A phenylalanine sits on a loop of this lipocalin-like protein from Pontibacter, beside strands that mix aromatic and charged side chains. A 75-residue minibinder with three helices is modelled against that surface. Every structure and binding effect described here is a computational prediction, not a measurement.

Target sequence: MDLLIEDGYYLSDGHKHIDWHAGLKFESTNYIAFWFKKNNVVNYAAKDGITVFDKNEFVSEGEYKLNDETTTIYIDRGGKFEVKRTFIVIQKGQIMDENDEIYIYKLWN

Starting binder: MPIEDLPEEDRKPARRASNFVQDRWDVLLQRAEVEGLSEEQVFDILSQEVEDEFLGGGDEVAYEYGRYLIEKAMQ

Computed backbone of the complex, before any changes:
Amino acid sequence: MDLLIEDGYYLSDGHKHIDWHAGLKFESTNYIAFWFKKNNVVNYAAKDGITVFDKNEFVSEGEYKLNDETTTIYIDRGGKFEVKRTFIVIQKGQIMDENDEIYIYKLWN
Amino acid sequence: MPIEDLPEEDRKPARRASNFVQDRWDVLLQRAEVEGLSEEQVFDILSQEVEDEFLGGGDEVAYEYGRYLIEKAMQ
Repeated sequence: MDLLIEDGYYLSDGHKHIDWHAGLKFESTNYIAFWFKKNNVVNYAAKDGITVFDKNEFVSEGEYKLNDETTTIYIDRGGKFEVKRTFIVIQKGQIMDENDEIYIYKLWN
Repeated sequence: MPIEDLPEEDRKPARRASNFVQDRWDVLLQRAEVEGLSEEQVFDILSQEVEDEFLGGGDEVAYEYGRYLIEKAMQ
């Protein structure tokens, strides 16, 4: 299982949505990222319009569990909206979630 | 209501809504710090985004579940 990649993170393909800013509608792209670490630790970050993430931006932290074919993560954010997702490894550096969204491995800068 | 307790046909739309709300909340909180938005204003924006994404997109199950999640978070 090639989930753990030590020098990077997984970046989503991007989700286009309608963003509301200053009373106007804009089309925006939401990018999210997962940084899998040793000892079953995972970190999460999200940005609009930006595909490069720095380590200090991964402020949300949680745990992941591996089984033969899937990885499940859980990140508790103090009770508002929890991050819970299940991934499969498509190939080295590529994972897919339950909603068929693809995440591609990227190196740290 | 946990997604696992929903009818089978509703689970995938509900998970879409849950993921959307999770991903938008983080970004909106960051924006709120910069722009000085209140938590109530953030919830209003999130509610509108859920409506545009799912009701405007014709996925009523996802829309209803997203609204449920927001209402639950607001108390």

The binder's first helix lies along the strands, while all three helices meet the loop phenylalanine, target F81. Each design makes substitutions in the parent, the best binder so far, and is compared with it.

## Design 1: D5E, D26H, Q48R

Binder D5 has no stable contact, D26 touches target Y44 and pairs with R77, and Q48 rests on target W20. The substitutions are predicted to be beneficial, making this the parent. H26 keeps Y44 and trades the salt bridge for a hydrogen bond to target D76. The other two change no partners, so H26 is the likeliest contributor.

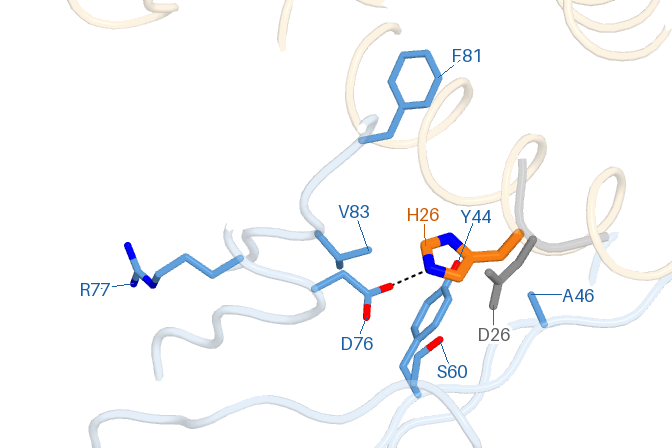
D26H near target Y44, D76 and R77, with the old side chain gray, the new one orange and target residues blue. The close-ups each come from a single predicted structure, whose polar contacts are dashed; the text goes by what most predictions agree on, which may be fewer bonds.

## Design 2: D23W, R31Y, E53L

Binder D23 bonds to target Y44 and R85, R31 to target D19, W20 and H21, and E53 to target H15. The predicted effect is deleterious. W23 lies against target H15, N30 and I32, Y31 reaches target D19 and D48, and L53 finds no partner. The added bulk probably cannot repay the lost polar bonds.

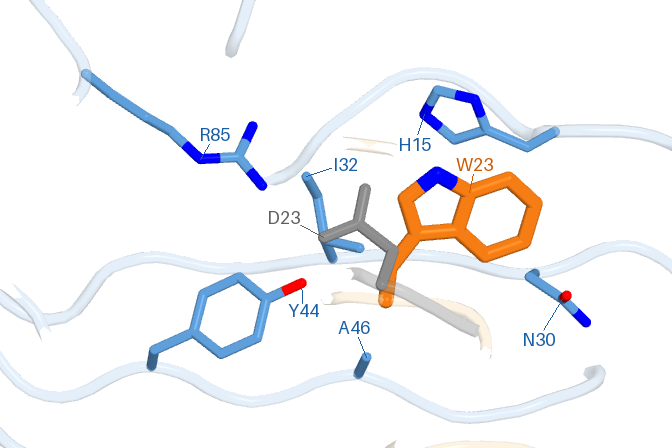
D23W among target H15, N30, I32, Y44 and R85.

## Design 3: F20Y, E49H, E53D

Binder F20 touches target H15 and H17, E49 sits near the like-charged target D19, and E53 bonds to target H15. This set is predicted to be strongly deleterious. H49 and D53 gain hydrogen bonds to target D19 and the I18 backbone, but Y20 only grazes H17. Poorer packing there, and a lost salt bridge between binder D52 and target K25, may outweigh those gains.

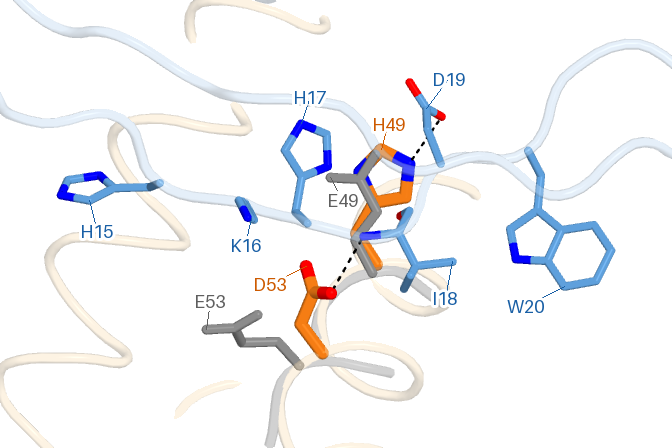
E49H and E53D along target H15 to W20.

## Design 4: H26F, V27M, R31H

Binder H26 touches target Y44 and bonds to D76, V27 covers target A46 and K47, and R31 engages target D19 to H21. The prediction is strongly deleterious. F26 and M27 touch more of the target, but phenylalanine cannot bond to D76, and H31 scarcely reaches target D48. Broader packing seems a poor trade for hydrogen bonds here.

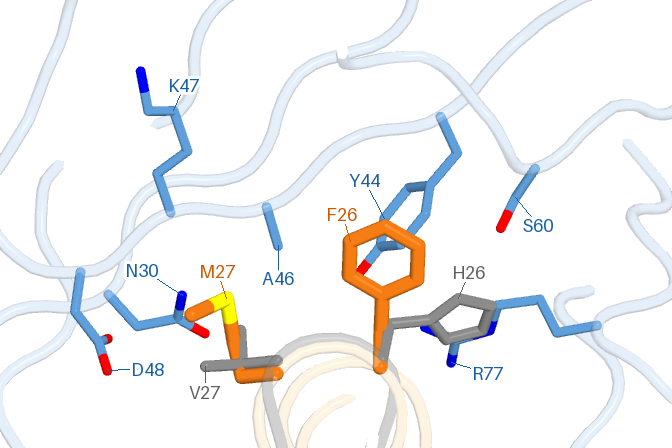
H26F and V27M near target Y44, A46, K47, D48 and R77.

## Design 5: R16N, R24Y, D52Y

Binder R16 touches target N99. R24 bonds to target H17 and pairs with D19 and D48, while D52 pairs with target K25. Together the substitutions are predicted to be highly deleterious. N16 bonds to N99 and both tyrosines still touch the target, but their salt bridges are gone, suggesting that charge matters on this side.

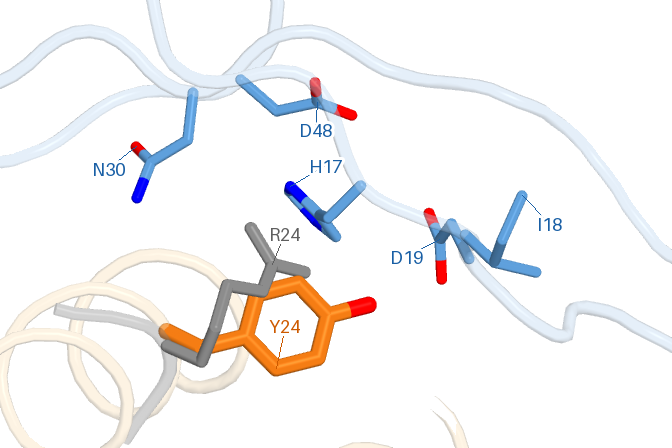
R24Y beside target H17, D19 and D48.

## Design 6: R16L, S18R, Q22H

Binder R16 touches target N99, S18 has no regular partner, and Q22 contacts target E82, V83 and R85. This combination is predicted to be beneficial and becomes the parent. L16 stays on N99, and R18 reaches target V83 and the K84 backbone. H22 nestles against target Y44, I75 and V83 while bonding to D76 and R85. Its ring, with two polar nitrogens, plausibly suits a spot that is both hydrophobic and charged.

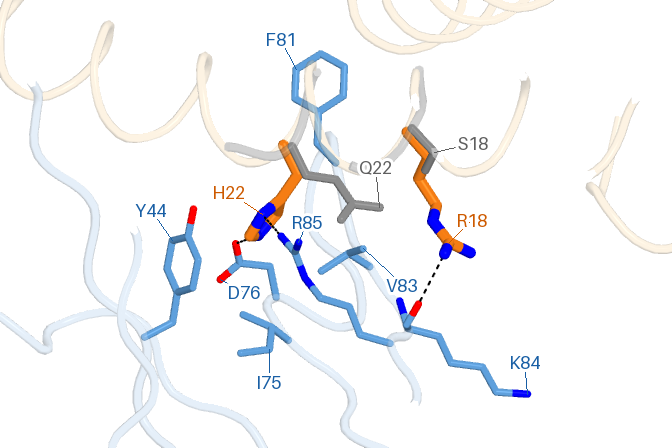
Q22H and S18R with target Y44, I75, D76, V83, K84 and R85.

## Design 7: N19R, R24M, E49N

Binder N19 rests on target R85, R24 bonds to target H17 and D48, and E49 lies near target D19. A strongly deleterious effect is predicted. R19 pairs with target D97 and E101, and N49 makes only faint contact. M24 still touches H17 but forms neither of arginine's bonds, a likely cost.

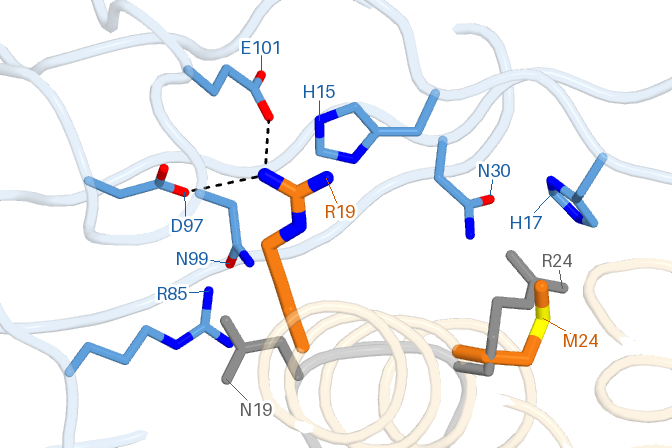
N19R and R24M with target H17, R85, D97 and E101.

## Design 8: R15H, F20Y, R24K

Binder R15 pairs with target E98, F20 touches target H15, and R24 bonds to target H17 and D48. These conservative substitutions are predicted to be deleterious. Binder H15 loses the salt bridge, Y20 shifts to target H17, and K24 pairs with target D19 instead of D48. Charge alone may not replace arginine's branched, hydrogen-bonding tip.

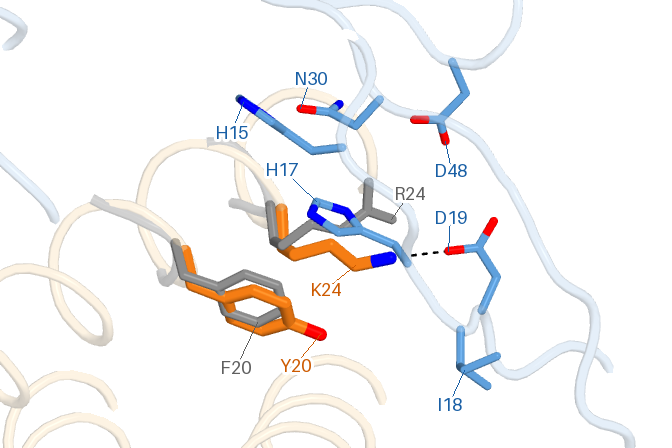
R24K and F20Y near target H15, H17, D19 and D48.

## Design 9: I45R, E49H, E53Q

Binder I45 has no lasting contact, E49 lies near target D19, and E53 bonds to target H15. The prediction is beneficial, and the design becomes the parent. H49 settles against target D19 and W20 and bonds to the I18 backbone, while R45 and Q53 only brush the surface. Removing acids near D19 may relieve repulsion, although design 3 shows that E49H does not guarantee a gain.

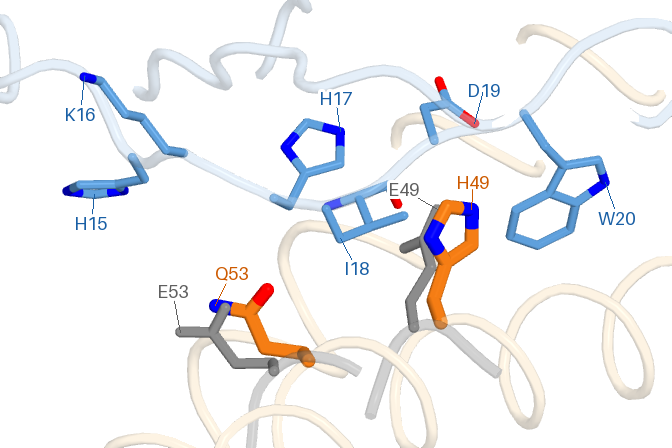
E49H and E53Q beside target H15 to W20.

## Design 10: L16R, H26D, Q53E

These substitutions restore starting residues. Binder L16 grazes target N99, H26 touches target Y44 and bonds to D76, and Q53 skims target K16 to I18. Reverting them is predicted to be strongly deleterious. R16 and E53 make little contact. D26 pairs with target R77 again, but binder H22 loses target I75 and D76, hinting that the two histidines work together.

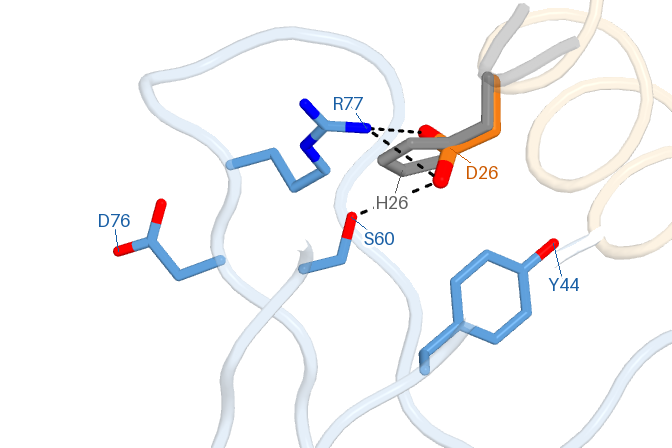
H26D near target Y44, D76 and R77.

## Design 11: R15V, Q30D, Q53E

Binder R15 bonds to target E98 and N99, Q30 bonds to the target A46 backbone, and Q53 has only light contacts. The outcome is predicted to be deleterious. D30 pairs with target R77 and E53 bonds to target H15, but V15 hardly reaches its loop. Both binder H22 and H26 also let go of target D76, which may add to the cost.

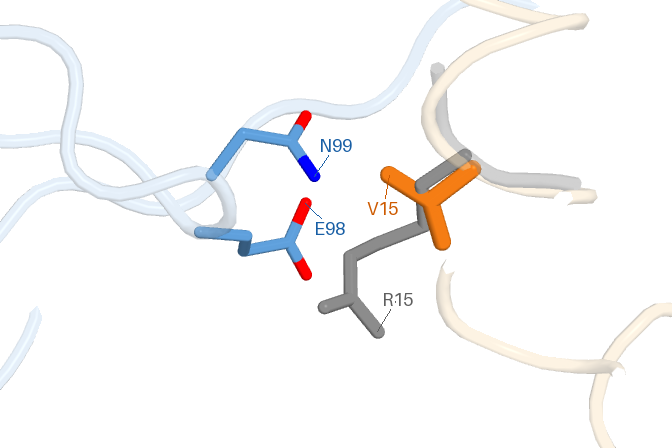
R15V opposite target E98 and N99.

## Design 12: R24F, E39R, A73K

Binder R24 bonds to target H17 and D48, E39 pairs with target K80, and A73 meets target K80 and F81. This trio is predicted to be highly deleterious. K73 adds a bond to the K80 backbone, but F24 keeps only its packing on H17, and R39 is barely in reach of K80. Two lost salt bridges and extra positive charge near a lysine are plausible causes.

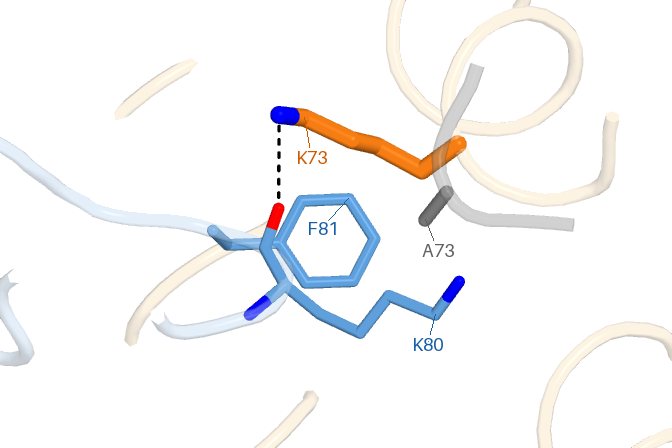
A73K beside target K80 and F81.

## Design 13: N19Y, V27F, R45F

Binder N19 touches target R85, V27 covers target A46 and D48, and R45 brushes target W20. The aromatic replacements are predicted to be strongly deleterious. Y19 spreads across target V83, R85 and D97 to N99, F27 keeps only D48, and F45 has no steady partner. The rings may displace neighbors, since binder R15 loses its salt bridge and H26 its bond to target D76.

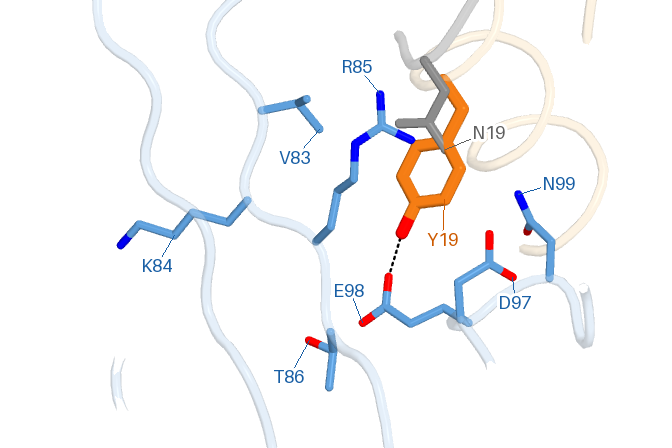
N19Y among target V83, R85, D97, E98 and N99.

## Design 14: V27D, F43Q, D52W

Binder V27 lies on target A46 and D48, F43 on target K80 and F81, and D52 pairs with target K25. The predicted effect is severely deleterious. The complex cannot be modelled reliably, so its contacts offer no explanation. An acid facing D48, lost aromatic packing and a lost salt bridge could each contribute.

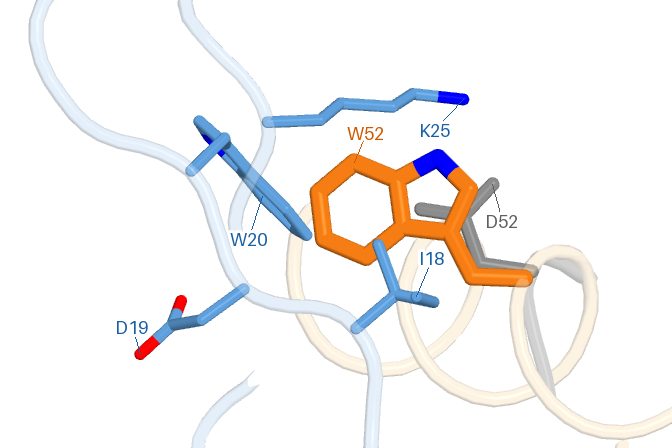
D52W, laid onto the parent's pose, near target I18, W20 and K25.

## Design 15: F43Y, L46K, L69Q

Binder F43 and L46 press against target F81, with F43 also on K80, while L69 grazes F81. These substitutions are predicted to be strongly deleterious. Q69 remains peripheral, and neither Y43 nor K46 holds a contact. Polar groups probably disrupt the hydrophobic cradle around F81, and perhaps the binder's own core.

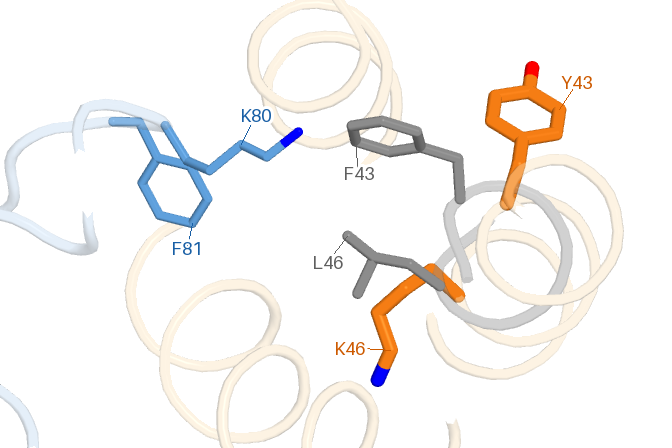
F43Y and L46K near target K80 and F81.

## Design 16: L16V, H26N, R31L

Binder L16 grazes target N99, H26 contacts target Y44 and D76, and R31 pairs with target D19 and D48. The set is predicted to be neutral, so the parent stays. V16 still grazes N99, N26 keeps Y44 and bonds to target S60, and L31 loses contact. R31's salt bridges appear dispensable here, unless another substitution compensates.

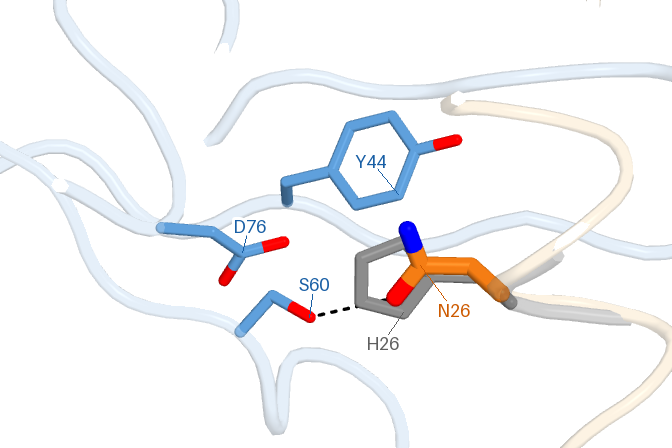
H26N near target Y44, S60 and D76.

## What the predictions favor

The best binder is design 9, which carries the substitutions from designs 1, 6 and 9 and is predicted to be far better than the start.

Final binder: MPIEELPEEDRKPARLARNFVHDRWHVLLQRAEVEGLSEEQVFDRLSRHVEDQFLGGGDEVAYEYGRYLIEKAMQ

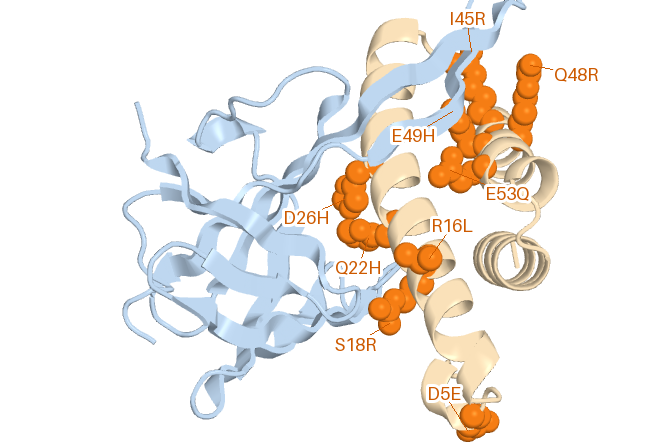
The final complex, with the target pale blue, the binder pale orange and side chains that differ from the start as orange spheres.

Substitutions always came in groups, so single-position preferences are inferences. The predictions favor a hydrophobic cradle for target F81, built from binder V21, W25, F43, L46, I70 and A73. Beside it, target Y44 and D76 suit side chains that both pack and hydrogen-bond: histidine at binder position 22, and histidine or possibly asparagine at 26.

Matched charges surround this center: binder R15 with target E98, D23 with R85, R24 with D48, E39 with K80, and D52 with K25. R24 also bonds to target H17, and every design replacing it fares worse. Near target I18 to W20, the predictions lean toward neutral polar residues at binder positions 49 and 53.

They disfavor polar groups in the F81 cradle, larger or acidic replacements for binder V27, and aromatic rings that add contact at the expense of salt bridges and hydrogen bonds.